The nanobody covered a patch of strands and loops on a DUF1508 domain-containing protein from Bacteroidota, where leucine and isoleucine side chains lay among polar and charged ones. All structures and outcomes here were computed, with binding predicted from the modelled interface and never measured. Residues are numbered sequentially along each chain, not by an antibody scheme.

Target: MKKPTYTIIEHEDGFNLRLLNENDELILGSTNYTTFKECEKFLATLKVHMCFQTNFCRTKNAKGKFGFEIRTCWDDLIAISNQYETRNEREEAMLEAFDSNKKAVFIYGKHPIQKPISLMHCA

Starting nanobody: EVQLQASGGGFVQPGGSLRLSCAASGYTFSRYSIGWFRQAPGKEREFVSAINGGSGGGTYYADSVKGRFTISRDNSKNTVYLQMNSLRAEDTATYYCAPFFPFFLEYGLDLEDYWGQGTQVTVSS

The predicted pose of the binder on its target:
Amino acid sequence: MKKPTYTIIEHEDGFNLRLLNENDELILGSTNYTTFKECEKFLATLKVHMCFQTNFCRTKNAKGKFGFEIRTCWDDLIAISNQYETRNEREEAMLEAFDSNKKAVFIYGKHPIQKPISLMHCA
Amino acid sequence: EVQLQASGGGFVQPGGSLRLSCAASGYTFSRYSIGWFRQAPGKEREFVSAINGGSGGGTYYADSVKGRFTISRDNSKNTVYLQMNSLRAEDTATYYCAPFFPFFLEYGLDLEDYWGQGTQVTVSS
């Protein structure tokens, strides 16, 4: 059976982490990190915080889409969810995130590095 | 809690230069990738440039600004800068800074709630 995954995607100048469900759909993701080691340390931190439902913060954006965030006890934003059309979809995604955190397997480079359409690599 | 404030906009003639600043309040600024975005009247908000946090400081630029804009950061001042050179009328927009989450661009997600007030840049002859 397919399991949810914590996936680190490498791109030319950085690394970011995503939690994907069993259908490879985005649940949540991280900011960009310059090194794999920083991203890996972040994964360990994220998994610990996601053990506590009080760290899941519900959101509704200016366009009326529903989502959630994972925040530390100092209110630092550490991960942001996908965006959902309804409250029910958001609530289901929060439960899926909580359960997926317990089951997820780690994958590095499962998906090829993709250039975002609007990003250029220089430096 | 990170609070980001963009500043440094103004009126400038084509070919001119401006430097924008994105200043943070809060203590975790050095960990965040910071991105610049812009929105012109009647257009969708678009990515301009980003700089990674942590050690390395990798930089990214949209094709439309490559070679003309330079992003940098000074963690001792909790500030990211966008140096804009060779400005064109097409660069006229409100410019915003925010914590940068590259997967938002990939999945088409809206970053609006993570931006502060923007700073207006007007390029006109």
């Amino acid at each position: 059976m397919k399991k949810p995954t914590y996936t680190i995607i490498e791109h030319e100048d950085g690394f970011n982490l995503r939690l994907l469900n069993e259908n490879d759909e985005l649940i949540l993701g991280s900011t960009n990190y310059t090194t794999f080691k920083e991203c890996e340390k972040f994964l360990a931190t994220l998994k610990v915080h996601m053990c506590f439902q009080t760290n899941f913060c519900r959101t509704k954006n200016a366009k009326g889409k529903f989502g959630f965030e994972i925040r530390t006890c100092w209110d630092d934003l550490i991960a942001i969810s996908n965006q959902y059309e309804t409250r029910n979809e958001r609530e289901e995604a929060m439960l899926e995130a909580f359960d997926s955190n317990k089951k997820a397997v780690f994958i590095y480079g499962k998906h090829p590095i993709q250039k975002p359409i609007s990003l250029m690599h220089c430096a | 809690e990170v609070q980001l404030q963009a500043s440094g906009g103004g009126f400038v003639q084509p070919g001119g230069s401006l430097r924008l600043s994105c200043a943070a309040s809060g203590y975790t600024f050095s960990r965040y990738s910071i991105g610049w975005f812009r929105q012109a009247p009647g257009k969708e908000r678009e990515f301009v440039s980003a700089i990674n946090g942590g050690s390395g400081g990798g930089t990214y630029y949209a094709d439309s600004v490559k070679g003309r804009f330079t992003i940098s950061r000074d963690n001792s001042k909790n500030t990211v800068y966008l140096q804009m050179n060779s400005l064109r009328a097409e660069d006229t927009a409100t410019y915003y800074c925010a914590p940068f989450f590259p997967f938002f661009l990939e999945y088409g997600l809206d970053l609006e709630d993570y931006w502060g007030q923007g700073t207006q840049v007007t390029v006109s002859s």

Each candidate was built on the parent, the best design up to that point, and compared with it. The first was G57N+F100H+L109Y. In CDR2, Gly57 had grazed target Thr34, while in CDR3, Phe100 had hydrogen-bonded through its backbone to target Thr31 and lain against Leu119, and Leu109 had rested on target Gln83. Predicted binding was greatly reduced. The complex could not be modelled reliably, leaving the cause open.

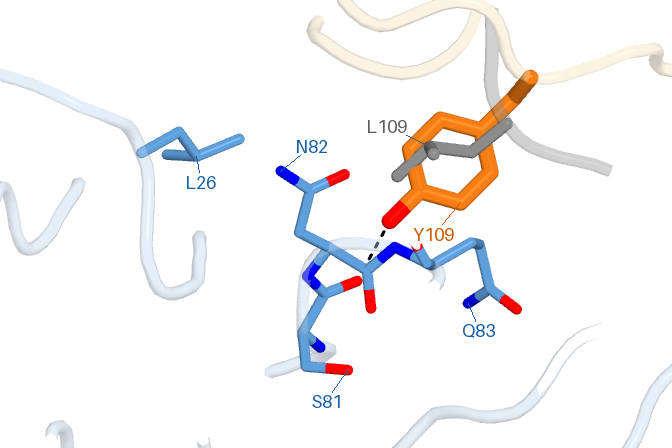
L109Y near target Leu26, Asn82 and Gln83, with the old side chain gray, the new one orange and target residues blue. Throughout, dashed lines are the polar contacts of just the one model drawn; the text counts only contacts that most of the models share.

S33G+G57K+Y107L changed Gly57 again, along with CDR1's Ser33, hydrogen-bonded to the backbone of target Asn32, and CDR3's Tyr107, which lay against target Leu26. This was a poorer predicted binder, with no dependable placement. Losing a hydroxyl and an aromatic ring may have loosened two separate contacts.

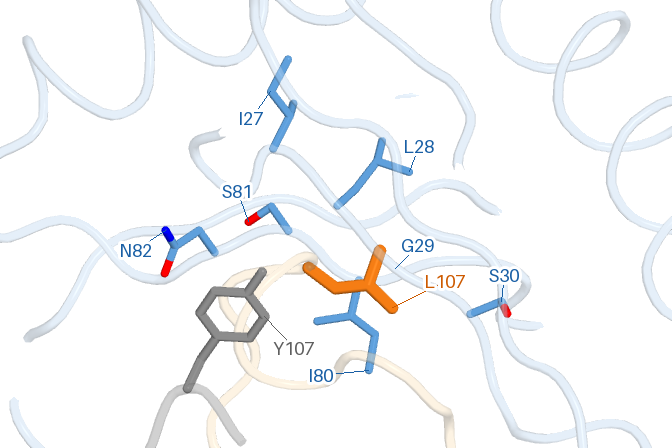
Y107L superposed on the parent's pose, near target Leu28, Gly29 and Ile80.

T28R+L109S replaced the CDR1 threonine touching target Asp76 and the leucine on target Gln83. The calculation strongly disfavored it. An arginine beside an aspartate might suggest a salt bridge, but no trustworthy complex emerged to show one.

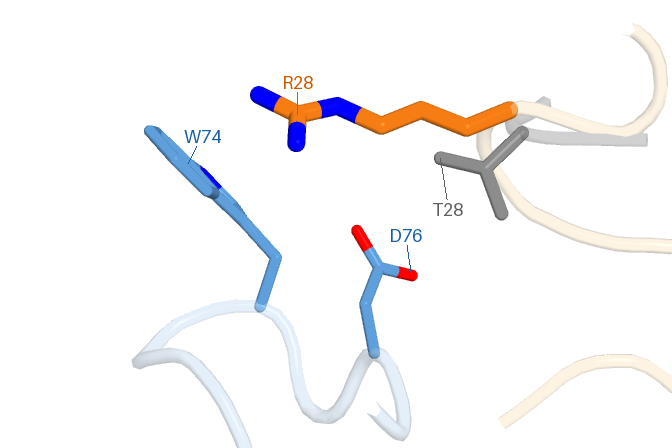
T28R superposed on the parent's pose, beside target Trp74 and Asp76.

F100Y+L105W+E112S altered Phe100 and Leu105, both against target Leu119, and Glu112, at the fringe of target Lys63. Predicted binding was improved, and this became the parent. Tyr100 kept the backbone bond to target Thr31, leaned on Asn32 and hydrogen-bonded to Asp13, whereas Trp105 and Ser112 found no lasting partner. A tyrosine hydroxyl suits a carboxylate, making it a plausible contributor, though it was not tested alone.

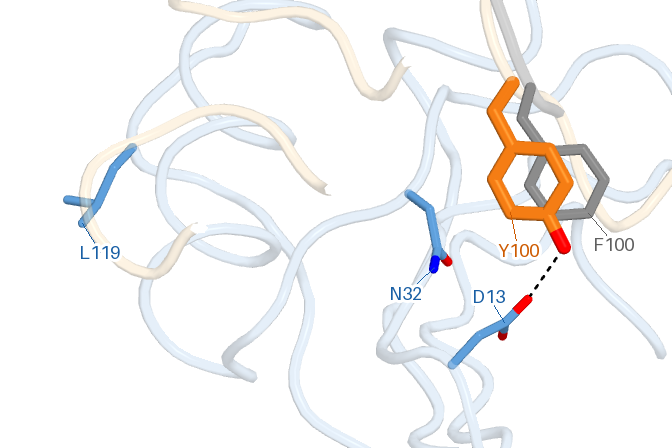
F100Y with target Asp13, Asn32 and Leu119.

N52V+G58Y addressed CDR2. Asn52 had sat against target Asn32, hydrogen-bonding to Thr34 and the Asp13 backbone, and Gly58 had bonded through its backbone to target Thr34. The pair was predicted to weaken binding severely, and the binding mode was uncertain. Valine cannot make asparagine's side-chain hydrogen bonds, and tyrosine may have crowded the loop.

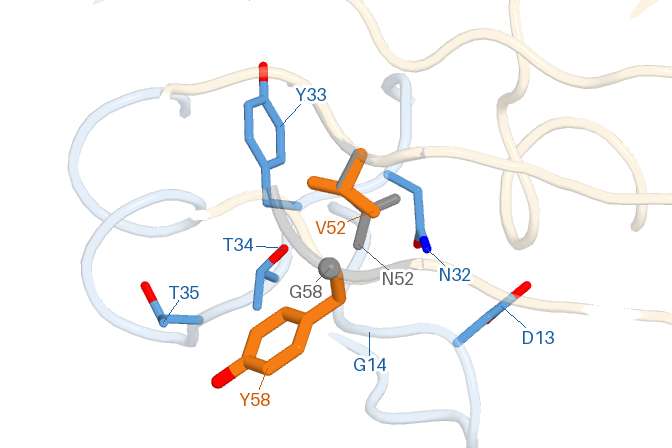
N52V+G58Y superposed on the parent's pose, near target Asp13, Asn32 and Thr34.

Next came G56Q+F103Y+D110E. Gly56 had skimmed target Thr34 and Glu38, and Phe103 had nestled among target Arg18, Leu26, Gly29, Ser30 and Ile80. Asp110 had formed a salt bridge with target Lys63 and a backbone bond to Gln83. The calculation disfavored the candidate. Gln56 only brushed target Glu38, and Tyr103 gained bonds to the target backbone at Gly29 and Ile80 but packed less widely. Glu110 kept the salt bridge without the backbone bond. The new polar contacts apparently did not repay the lost fit.

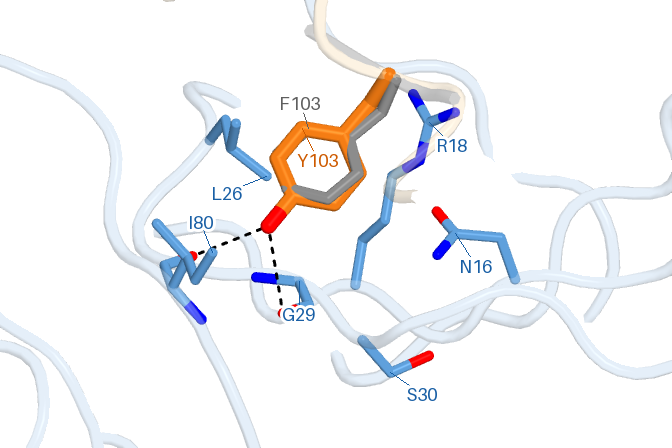
F103Y among target Arg18, Leu26, Gly29, Ser30 and Ile80.

Y100H+D113F exchanged the tyrosine bonded to target Asp13 and Thr31, and an aspartate that touched target Asn61 and bonded to the Ala62 backbone. It was a far poorer predicted binder, without a credible docked structure. Histidine may have been too short to reach target Asp13, and phenylalanine ill suited to a polar edge.

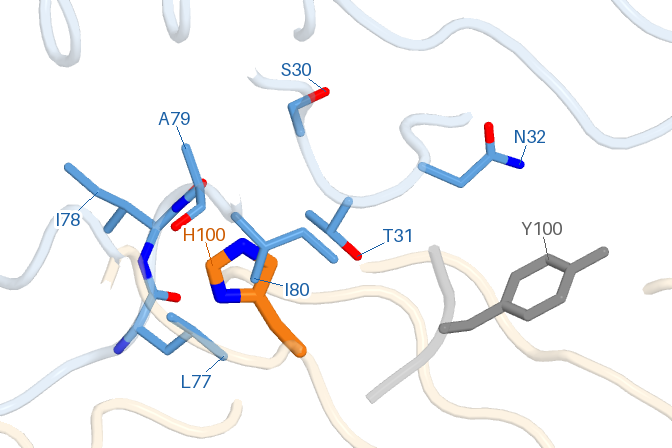
Y100H superposed on the parent's pose, near target Thr31, Asn32 and Leu77.

S55R+Y100G+D110Q replaced Ser55, hydrogen-bonded to target Glu38, together with Tyr100 by target Asp13 and Asp110 by target Lys63. Predicted binding fell steeply. The nanobody adopted a different pose, with Gly100 faintly touching target Ala44, Thr45 and Val48, and Arg55 and Gln110 unengaged. Removing several polar anchors together probably left too little to hold the original orientation.

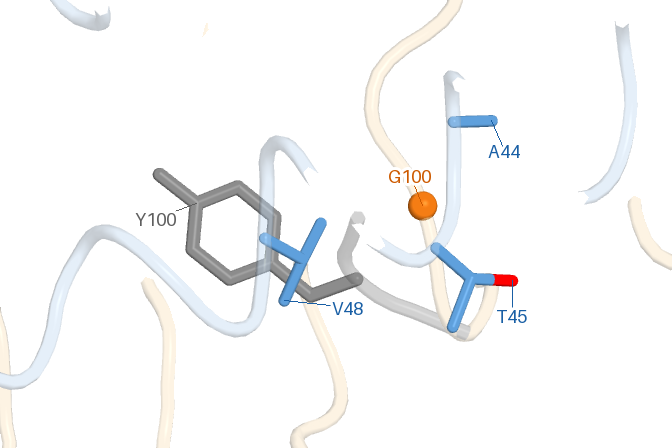
Y100G with target Ala44, Thr45 and Val48, the parent superposed on the candidate's pose.

G58D+F103P changed the glycine bonded to target Thr34 and the ring lying by target Leu26 and Ile80. The combination was heavily disfavored in the calculation, which settled on no reliable arrangement. Proline would cover little of the ring's site and could also distort CDR3.

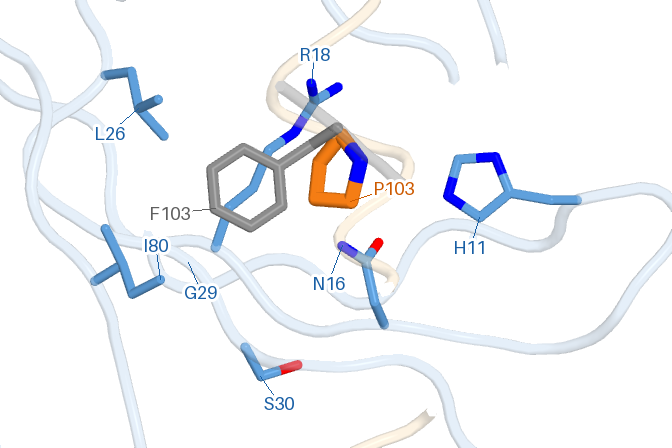
F103P with target Arg18, Leu26, Gly29 and Ile80.

In Y100R+P102H, both outgoing residues had lain against target Asn32, with Tyr100 also bonded to Asp13 and Thr31. Predicted binding was much reduced. Arg100 formed a salt bridge with target Asp13, and His102 bonded to that same aspartate and touched target His11. However, the pose shifted, and binder Ser33 and Ser55 lost bonds to target Asn32 and Glu38, respectively. Attractive local pairings seem to have come at the expense of the wider interface.

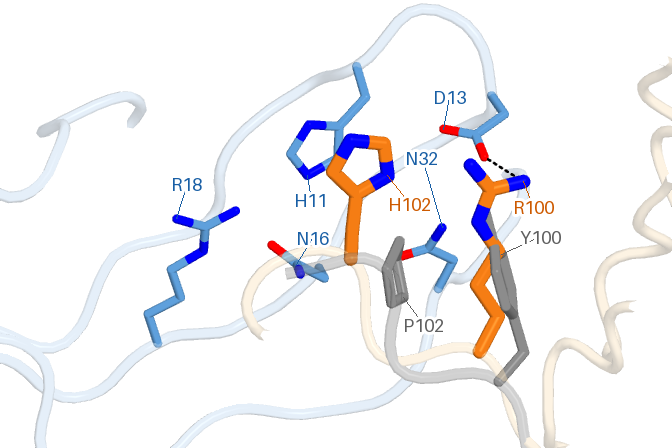
Y100R+P102H with target His11, Asp13 and Asn32.

Y32I+G53P replaced binder Tyr32, which had leaned on target Leu77 and bonded to its backbone, and Gly53, only marginally near target Asn32 and Glu38. The result was a better predicted binder and the new parent. Ile32 and Pro53 both met target Thr31, and Pro53 also lay against target Tyr33. Binder Ser33 gained a bond to target Thr31. Compact nonpolar groups may have fitted this loop more snugly, with proline perhaps stiffening CDR2.

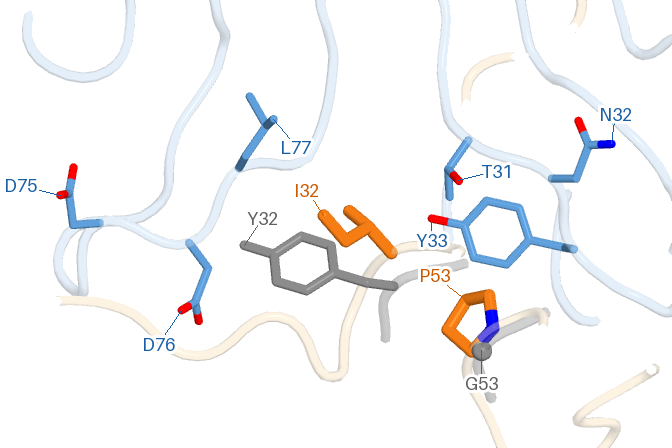
Y32I+G53P with target Thr31, Tyr33 and Leu77.

I32T+E106R+L111V altered Ile32 on target Thr31 and Leu111 on target Ile80. It also reversed the charge of Glu106, which in this parent touched target Pro116 and made a backbone bond with Ile117. These substitutions were predicted to weaken binding. Thr32 bonded to the target Leu77 backbone, Val111 lost contact, and Arg106 came close to target Arg18. Charge repulsion and diminished packing were both likely costs.

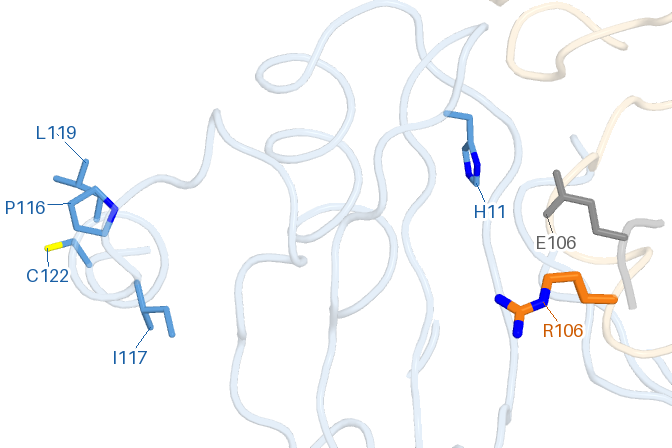
E106R with target Pro116, Ile117 and Leu119.

Y100M+F104P+Y107R removed three aromatic rings. Tyr100 had bonded to target Asp13 and Thr31, Phe104 had covered target Leu26, Gly29 and Ile80, and Tyr107 had reached target Pro112, Gln114 and Pro116. Predicted binding dropped sharply, and the model could not place the nanobody with assurance. CDR3 had presumably lost too much packing surface, and perhaps its shape.

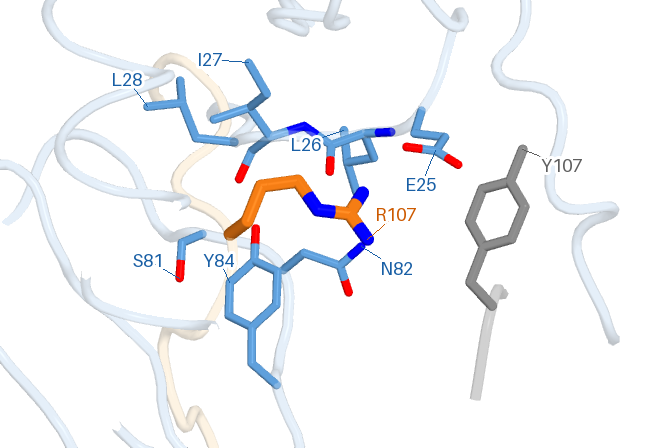
Y107R superposed on the parent's pose, near target Glu25, Leu26 and Asn82.

S55Q+Y107F+L109P changed Ser55, by now only brushing target Glu38, Tyr107, whose contacts included a bond to the target Gln114 backbone, and Leu109 on target Gln83. This too was a much poorer predicted binder. Gln55 engaged nothing, Phe107 merely grazed target Arg18, and Pro109 scarcely reached target Gln83, to which Asp110 lost its backbone bond. The missing hydroxyl or a proline-imposed bend could have unseated this part of CDR3.

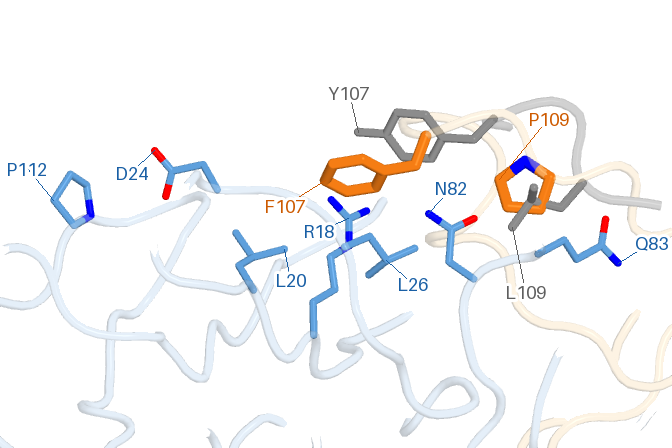
Y107F+L109P with target Arg18, Leu26, Gln83 and Pro112.

S33A+F104L+L111R followed. Binder Ser33 had bonded to target Thr31 and Asn32, while Phe104 had lain over target Leu26, Gly29 and Ile80, the last shared with Leu111. The calculation favored this candidate, which took over as parent. Ala33 retained the backbone bond to target Thr31, and Arg111 formed a salt bridge with target Glu69. Leu104 had no persistent contact, but Phe103 and Tyr107 picked up target Ile80 and Leu26, respectively. The charge pair may have helped while neighboring rings kept the hydrophobic patch covered.

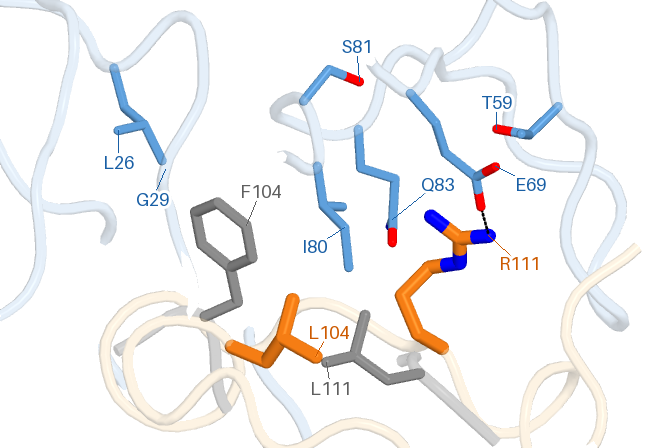
F104L+L111R with target Leu26, Glu69 and Ile80.

R31T+G108N+D113G replaced binder Arg31, loosely near target Thr31, Tyr33 and Asp76, Gly108, just reaching target Met120, and Asp113, against target Asn61. Predicted binding was essentially unchanged, so the parent stayed. The new threonine remained peripheral, Asn108 touched target Ile117, and Gly113 lost contact. Binder Asp110 still bonded to target Asn61, now through its side chain, which may have cushioned the loss.

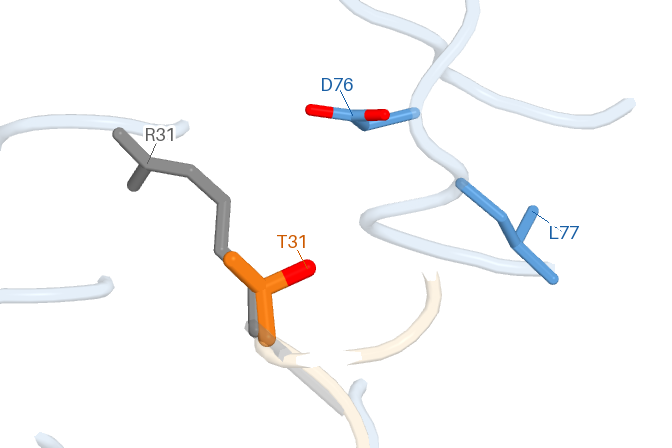
R31T beside target Asp76 and Leu77.

P53K+D113L exchanged the proline on target Tyr33 and the aspartate on target Asn61. The calculation disfavored it by a wide margin. Lys53 still met target Tyr33 and added backbone bonds to Asn32 and Thr34, but binder Asn52 lost its bond to target Thr34, and Leu113 hardly reached target Asn61. These contacts did not readily explain so large a drop, though lost loop rigidity might have contributed.

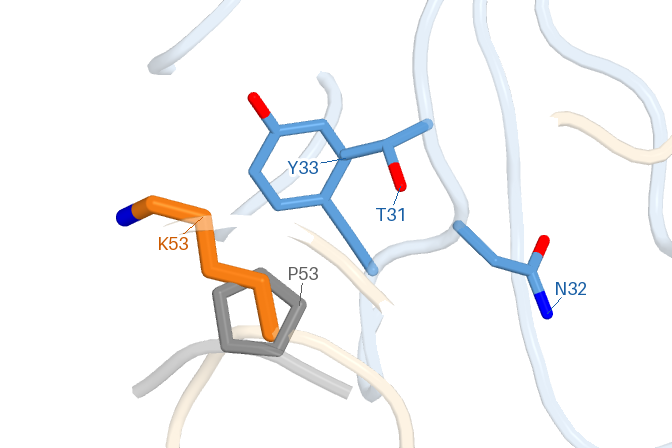
P53K with target Thr31, Asn32 and Tyr33.

S55D+G108N+D113G altered Ser55, which had no regular partner, Gly108 near target Met120, and Asp113 on target Asn61. The candidate was about level with the parent in predicted binding and was not kept. None of the new residues held a contact, and Asp110 again bonded to target Asn61 through its side chain, suggesting some latitude at these edge positions.

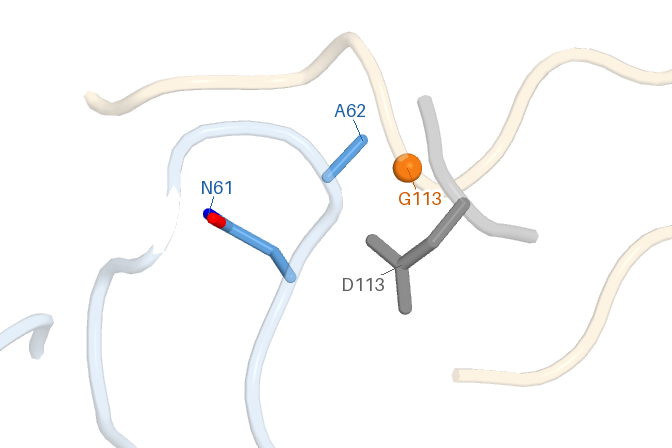
D113G beside target Asn61 and Ala62.

The best design therefore carried Y32I+S33A+G53P+F100Y+F104L+L105W+L111R+E112S. It was a far better predicted binder than the start, with a confidently modelled interface.

Final nanobody: EVQLQASGGGFVQPGGSLRLSCAASGYTFSRIAIGWFRQAPGKEREFVSAINPGSGGGTYYADSVKGRFTISRDNSKNTVYLQMNSLRAEDTATYYCAPYFPFLWEYGLDRSDYWGQGTQVTVSS

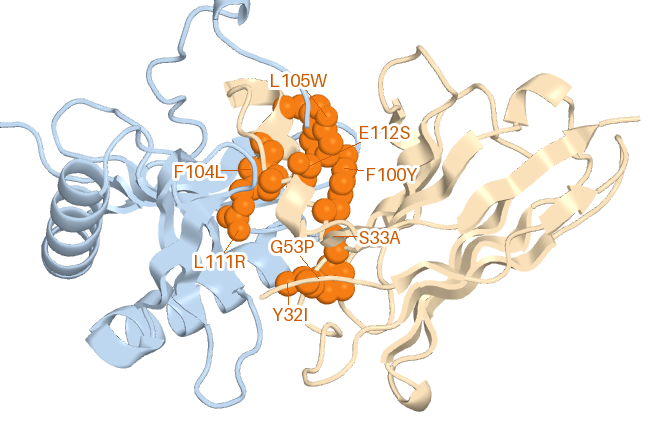
The final complex, with the target pale blue, the binder pale orange and side chains differing from the start as orange spheres.

Because substitutions always came in groups, the preferences of single positions remained inferences. The predictions favored aromatic coverage of target Leu26, Leu77 and Ile80, supplied by binder Phe101, Phe103, Tyr107 and Tyr114, although Phe101 and Tyr114 were never varied. Along target Thr31 to Thr34, they favored compact nonpolar residues at binder positions 32, 33 and 53, with Asn52 and Gly58 preserving hydrogen bonds and Tyr100 reaching target Asp13. Around the rim, the favored design matched charges, pairing binder Glu106 with target Arg18, Asp110 with target Lys63 and Arg111 with target Glu69, while Leu109 rested on target Gln83.

The calculation tolerated the tested changes at binder positions 31 and 108, as well as Asp55 and Gly113. It disfavored every candidate that put something other than tyrosine or phenylalanine at 100, replaced Phe103, Tyr107 or Leu109, added proline to CDR3, or placed a large hydrophobic residue at 113. The predictions also argued against a positive charge facing target Arg18, and against gaining a polar contact at the cost of the surrounding fit.